The target is a peptidylprolyl isomerase.

Target sequence: MATELKKEIIKEGNKTDKPQNGDTVTMEYTGWLFEEGEEKNRGKQFDSSVGRGDFETKIGVGRVIQGWDQGVPTMTLGERAVLTIPGKMAYGDRGFPGLIPPNATLIFEVELKGINNKRA

Starting binder: MREAVMRFVDEVMRRLERMGLSLQELRIAFYKVERMLVERGVPDELIEEAAERYSRFYERVKRRREQ

Predicted starting complex, target first:
């Protein structure tokens, strides 16, 4: 169980362009419940943008979970990373009924494909 | 109290549906609604009933977008 937000870079971005608060980011993502003992600690997949088109949102303004609002601005354009997000930075002690258990740690594999109109 | 809470939750769901939010944005919006109900002292039983309502709404939106 993670106690703080963790990021591991799988593919480096351009190392210069980072999202700022209020920017629209374009992302590809897949999210799993953290489950120690599973391959790469990835349990049940609860959401993914793959097959539905890339996900666009404003970052840093509370439109996504706190782990994203804090983690995604550390990425650079084109970066692919794994975010391990503790429950307190996700859906908290109640989770999301039928999908996310209480206090669940989440694992997201994410790729930053765009910042506003700029594309990787 | 129950009637007022459920009417409020239904109204929020209608508003969120009109906004065309992504699944991630819907989840956080409902998380924020739930926190507001907790802060107002709404009994847990009613919060759970509200959660079932928005969980079903969420699943309906998810199914629609997978088609």
């Amino acid at each position: 169980m993670a106690t703080e937000l963790k990021k591991e870079i799988i593919k480096e971005g351009n190392k210069t362009d980072k999202p700022q608060n209020g920017d629209t980011v374009t992302m590809e993502y897949t999210g799993w419940l953290f489950e120690e003992g599973e391959e790469k600690n990835r349990g049940k997949q609860f959401d993914s943008s793959v097959g539905r088109g890339d996900f666009e949102t404003k970052i840093g303004v509370g439109r996504v979970i706190q782990g994203w609002d804090q983690g995604v601005p550390t990425m650079t354009l084109g970066e692919r990373a794994v975010l391990t997000i503790p429950g307190k930075m996700a859906y908290g002690d109640r989770g999301f009924p039928g999908l996310i258990p209480p206090n669940a740690t989440l694992i997201f594999e994410v790729e930053l494909k765009g910042i506003n109109n700029k594309r990787a | 109290m129950r009637e007022a809470v459920m009417r409020f939750v239904d109204e929020v769901m209608r508003r969120l549906e009109r906004m065309g939010l992504s699944l991630q944005e819907l989840r956080i919006a409902f998380y924020k609604v739930e926190r507001m109900l907790v802060e107002r002292g709404v009994p847990d039983e009613l919060i759970e009933e509200a959660a079932e309502r928005y969980s079903r709404f969420y699943e309906r939106v998810k199914r629609r977008r997978e088609q």

All structures here are computed, so every effect on binding is a prediction rather than a measurement.

## R27K

R27, on the binder's second helix, lies against target D47, Y91 and F96, forming a salt bridge with D47 and a hydrogen bond with Y91. Does the R27K variant lose affinity for the target?

Yes, predicted affinity falls sharply, and the variant finds no reliable binding position. Lysine keeps the charge, but probably cannot replace arginine's flat guanidinium group, which can hydrogen-bond in several directions while resting against aromatic rings.

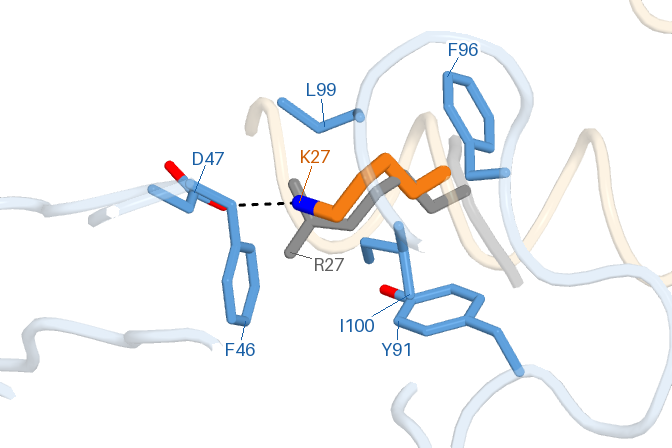
R27K near target D47, Y91 and F96, with the old side chain gray, the new one orange and target residues blue. Each close-up shows one of several predicted models, with close polar atoms joined by dashes; only those that persist from model to model count as bonds in the text.

## D44G

D44, on the binder's third helix, forms a salt bridge with target R94. Does D44G improve binding, or is it a liability?

It's a predicted liability. G44 makes no lasting contact with the target. The missing charge pair may explain the loss, as may glycine's tendency to loosen a helix.

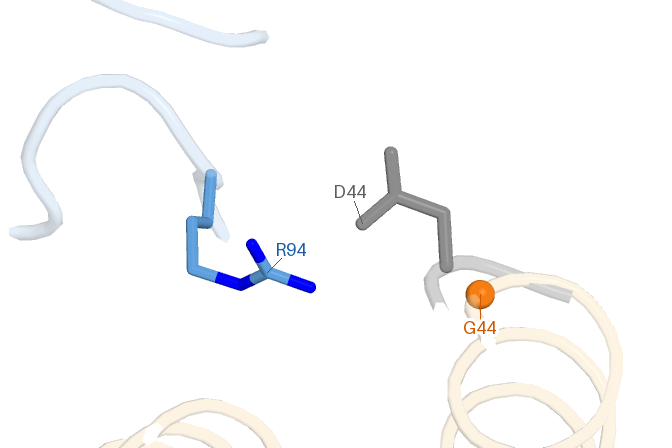
D44G beside target R94.

## Y58I

Binder Y58, on the third helix, rests against target F96 and L99. Is binding preserved, improved or reduced following Y58I?

Reduced, according to the prediction. I58 reaches only F96. Binder R27 picks up L99 but no longer nestles against D47, and binder Q24 loses target Y29 and W68. The shorter side chain seems to cover this hydrophobic patch less well and let the interface shift.

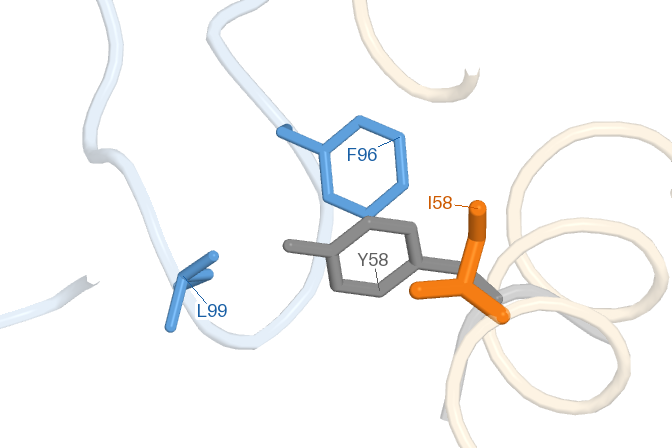
Y58I with target F96 and L99.

## R27Y

Before I put R27Y on the order sheet, tell me: does replacing the binder arginine that meets target D47, Y91 and F96 hurt binding?

Yes, predicted binding suffers badly, and no convincing complex emerges. Tyrosine offers a ring and a hydroxyl, but it cannot form a salt bridge with D47 and may be too rigid for the site.

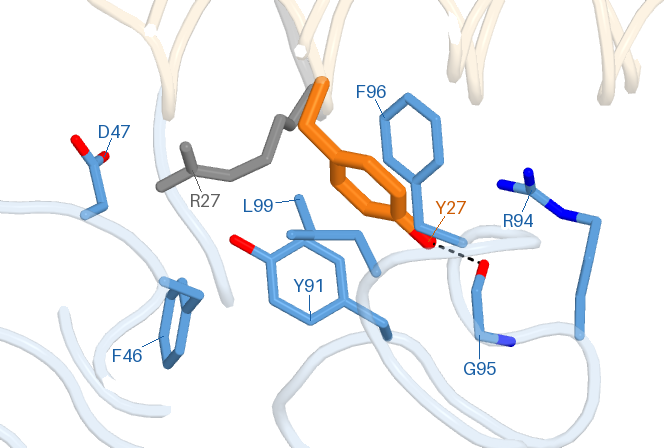
R27Y among target F46, D47, Y91 and F96.

## Q24I

Binder Q24, early in the second helix, sits against target Y29, F55 and W68. Does the Q24I variant lose affinity?

Yes, the predicted loss is large, and the binder's placement becomes uncertain. An aromatic pocket might seem to invite a hydrophobic residue, but isoleucine branches close to the backbone and probably fits less well than the longer, slimmer glutamine.

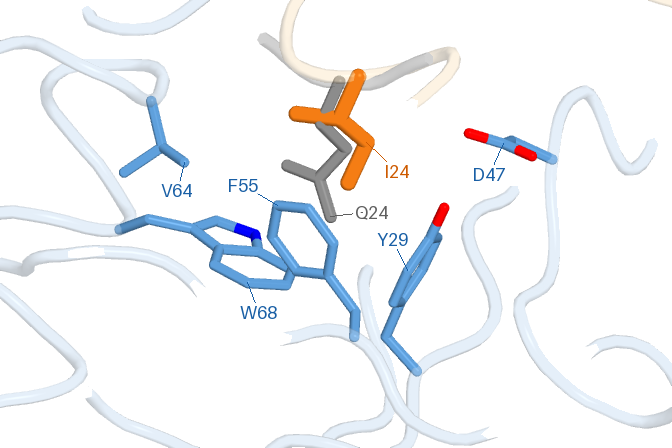
Q24I with target Y29, F55, V64 and W68.

## R27F

Does R27F, which puts phenylalanine in place of the binder arginine contacting target D47, Y91 and F96, improve binding, or is it a liability?

It's a severe liability in the model, leaving no dependable binding position. Phenylalanine can supply neither the salt bridge nor the hydrogen bond. Together with the lysine and tyrosine variants, this suggests that the site needs arginine's charge and shape at once.

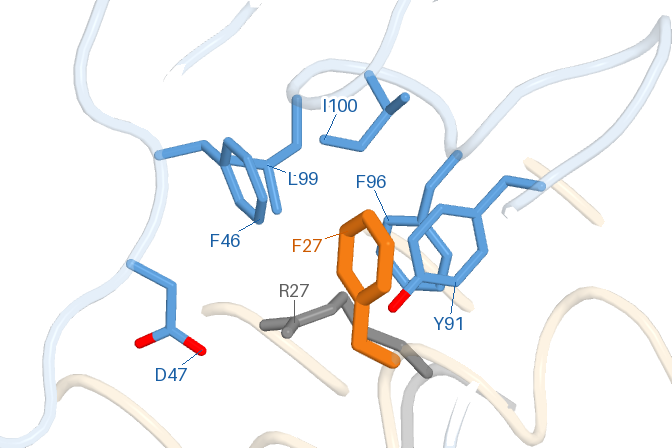
R27F laid onto the parent's pose, near target D47, Y91 and F96.

## Y54D

Binder Y54, on the third helix, lies against target F96 and P97. Is binding preserved, improved or reduced following Y54D?

Predicted binding is preserved, and the parent stays unchanged. D54 only grazes F96. Elsewhere, binder E48 gains a salt bridge with target R94, binder E34 comes near the like-charged target D93, and binder Q24 loses target Y29. Either these changes offset one another or the ring contributes little.

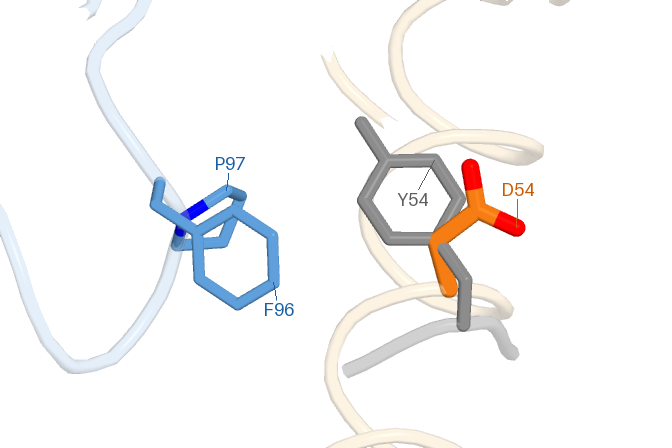
Y54D with target F96 and P97.

## S22M

Binder S22, in the loop just before the second helix, touches target F55. Before I order S22M, does it hurt binding?

Yes, the model predicts a steep drop and cannot place the binder with confidence. Methionine may be too large for this spot. Serine is also good at capping the start of a helix, a role methionine would fill poorly.

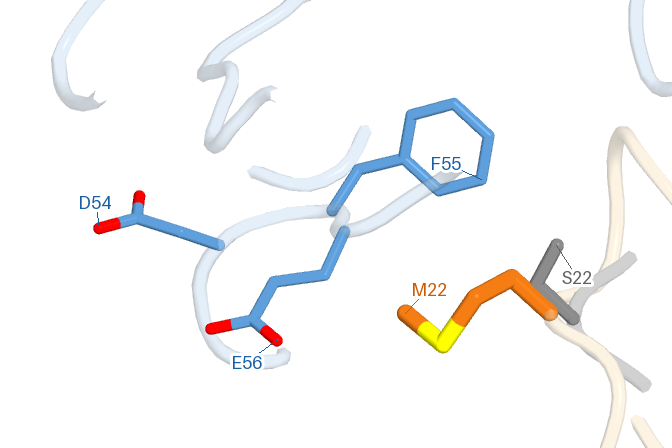
S22M near target D54, F55 and E56.

## E34Q

Binder E34, on the second helix, lies along target R94 and forms a salt bridge with it. Does the E34Q variant lose affinity?

No, predicted affinity is preserved, though the edit is not carried forward. Q34 stays against R94 without the salt bridge, and binder Q24 loses target Y29. A polar side chain of the same shape appears to be enough.

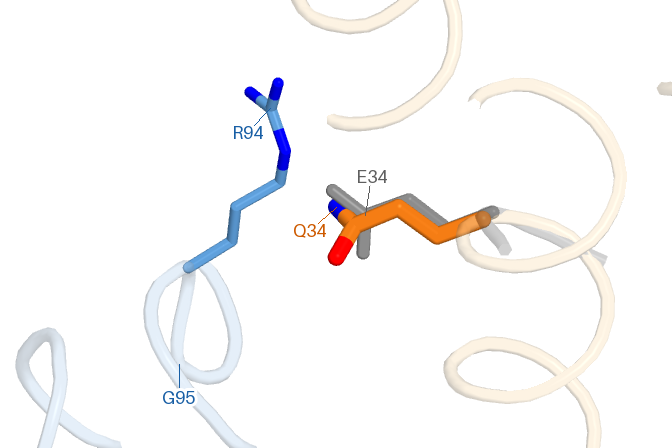
E34Q beside target R94 and G95.

## E34L

Does E34L, which swaps the binder glutamate paired with target R94 for leucine, improve binding, or is it a liability?

It's predicted to be a major liability, with no trustworthy model of the complex. Lost charge is unlikely to be the whole reason, since glutamine is tolerated. More likely, a branched, nonpolar side chain is a poor neighbor for this part of R94.

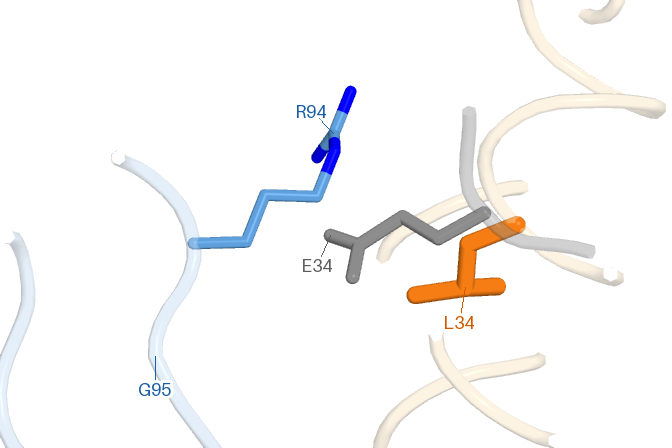
E34L beside target R94 and G95.

## Y54I

Y54I replaces the binder tyrosine that touches target F96 and P97. Is binding preserved, improved or reduced?

Preserved, by prediction, and the parent keeps its tyrosine. I54 holds on to F96 but not P97. With both aspartate and isoleucine accepted, this position appears to be a forgiving one.

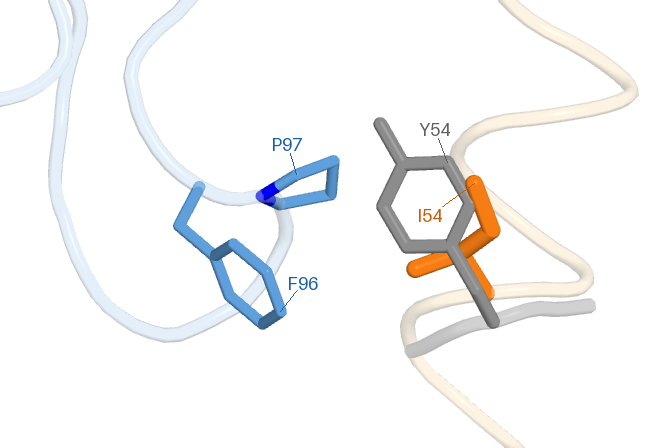
Y54I with target F96 and P97.

## S22I

Before S22I goes on the order sheet, does changing the binder serine next to target F55 to isoleucine hurt binding?

Yes, predicted binding suffers greatly, and the binder has no well-defined position. As with methionine, added bulk or the loss of a helix-capping hydroxyl could be responsible. These variants cannot separate the two explanations.

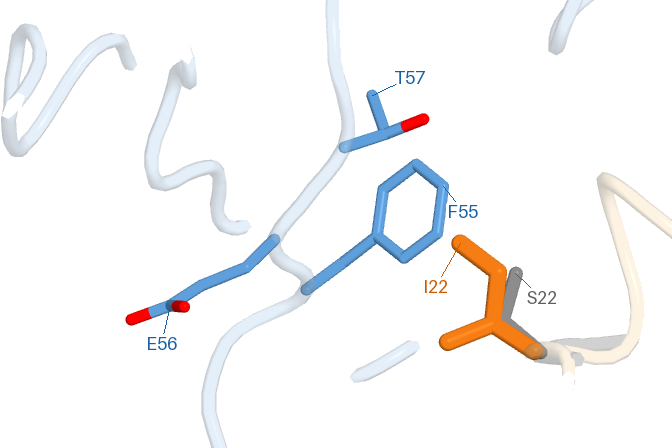
S22I laid onto the parent's pose, near target F55, E56 and T57.

## I47L

Binder I47, on the third helix, only brushes target R94. Does the I47L variant lose affinity?

No, it gains predicted affinity and becomes the parent. L47 settles against R94. Binder R35 also gains a salt bridge with target D93, while binder D44 loses its own with R94. Moving the branch one carbon outward probably lets the side chain meet the arginine more snugly, and leucine also suits a helix better.

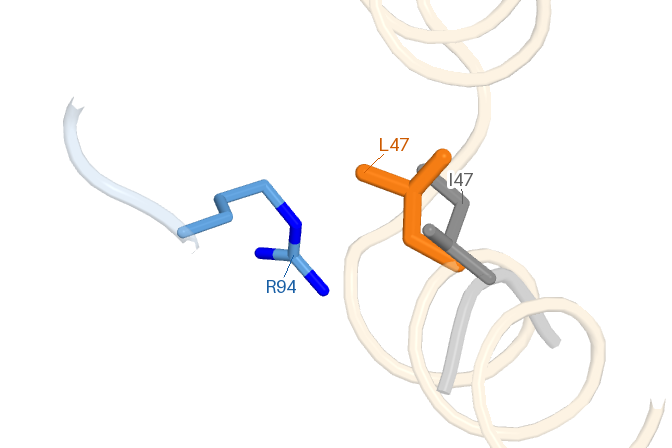
I47L beside target R94.

## E25P

In the parent, which now carries I47L, E25 near the start of the second helix hydrogen-bonds to target T57. Does E25P improve binding, or is it a liability?

It's a large predicted liability. P25 touches target F55 and gives up the hydrogen bond. Binder Q24 loses target Y29, and the bridge from binder R35 to target D93 disappears. Besides lacking a polar tip, proline constrains the backbone and may disturb how the helix sits.

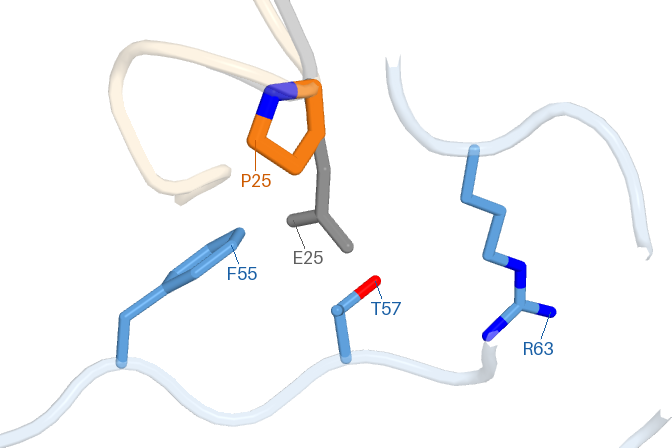
E25P with target F55, T57 and R63.

## L23Y

Binder L23, at the start of the second helix, makes only glancing contact with target R52. Is binding preserved, improved or reduced following L23Y?

Predicted binding is improved, and the edit joins I47L in the parent. Y23 lies properly against R52. Tyrosine reaches farther than leucine, and an aromatic face is a good partner for arginine's flat, charged end, which may explain the gain.

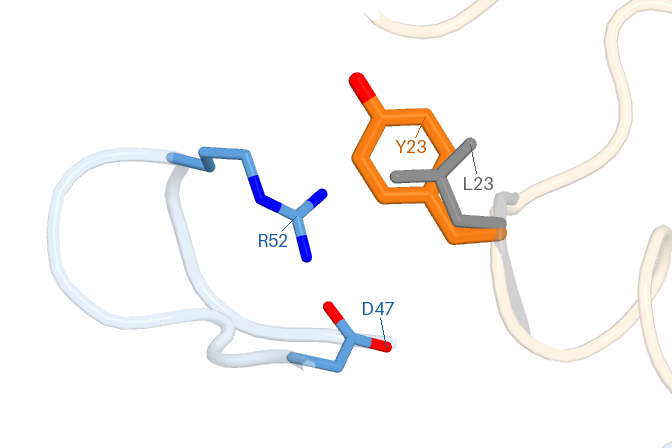
L23Y with target D47 and R52.

## E48D

Binder E48, on the third helix, is scarcely in contact with target R94 in the parent. Before I put E48D on the order sheet, does it hurt binding?

No, it is predicted to help, and the parent now carries L23Y/I47L/E48D. D48 forms a salt bridge with R94. The charge is unchanged, so the benefit probably comes from the shorter, less flexible side chain holding its carboxylate in a better place.

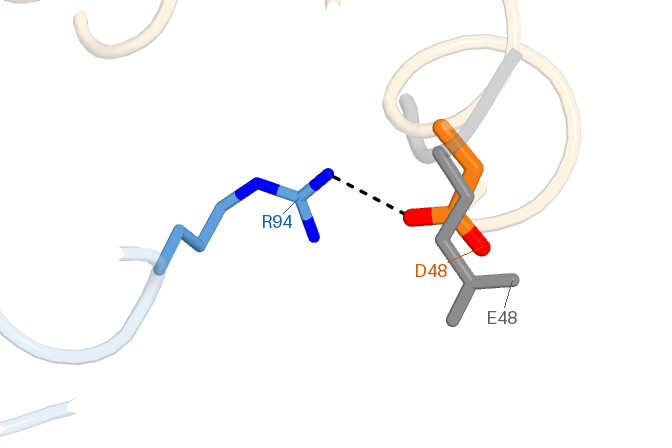
E48D beside target R94.

## Q24M

In the parent, binder Q24 is surrounded by target Y29, F55, V64 and W68. Does the Q24M variant lose affinity?

Yes, predicted affinity is lost, and glutamine stays. M24 keeps those neighbors and adds target F108, while binder K32 no longer rests against target G62. These contacts do not clearly explain the loss. Since isoleucine also fares poorly, the pocket may prefer glutamine's polar amide to a nonpolar group.

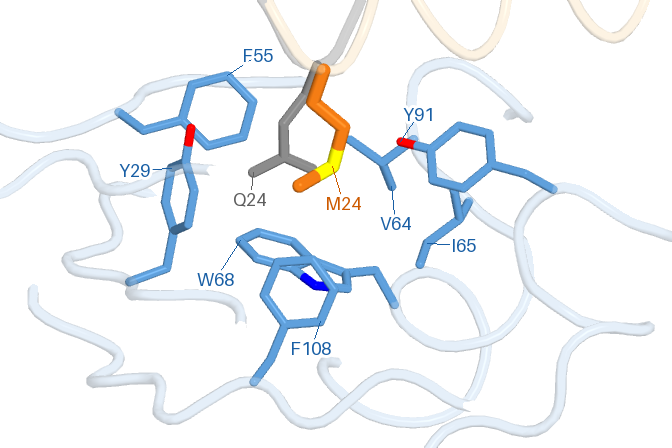
Q24M with target Y29, F55, V64, W68 and F108.

## What does this target want from a binder?

The best design carries L23Y/I47L/E48D. It is predicted to bind far better than the starting binder, and its interface is modeled with confidence.

Final binder: MREAVMRFVDEVMRRLERMGLSYQELRIAFYKVERMLVERGVPDELLDEAAERYSRFYERVKRRREQ

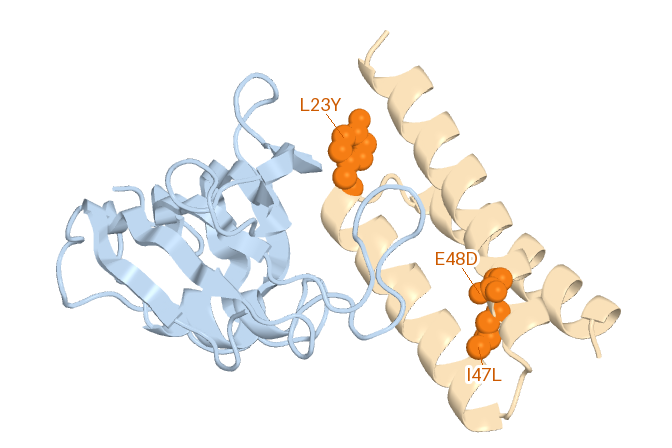
The final complex, with the target pale blue, the binder pale orange and side chains that differ from the start shown as orange spheres.

The predictions favor a precise fit in and just before the binder's second helix. Position 27 needs arginine, paired with target D47, hydrogen-bonded to Y91 and lying against F46 and F96. Position 24 prefers glutamine in the aromatic pocket, and position 22 prefers serine beside target F55. Glutamate does much better than proline at 25, although its hydrogen bond is not seen in the final model. Tyrosine at 23 adds contact with target R52.

Around target R94, the predictions favor leucine at binder position 47, aspartate at 48 and glutamate or glutamine at 34. Tyrosine at 58 covers target F96 and L99 better than isoleucine, while position 54 accepts quite different side chains. Binder I28, F30, Y31, K32, A51 and S55 also touch the target, but their preferences are untested.

The edits the predictions advise against are lysine or the tested aromatics at 27, methionine or isoleucine at 22 or 24, proline at 25, leucine at 34 and glycine at 44. The predicted gains all come from firming up slight contacts with the target's arginines while leaving the binder's established contacts largely in place.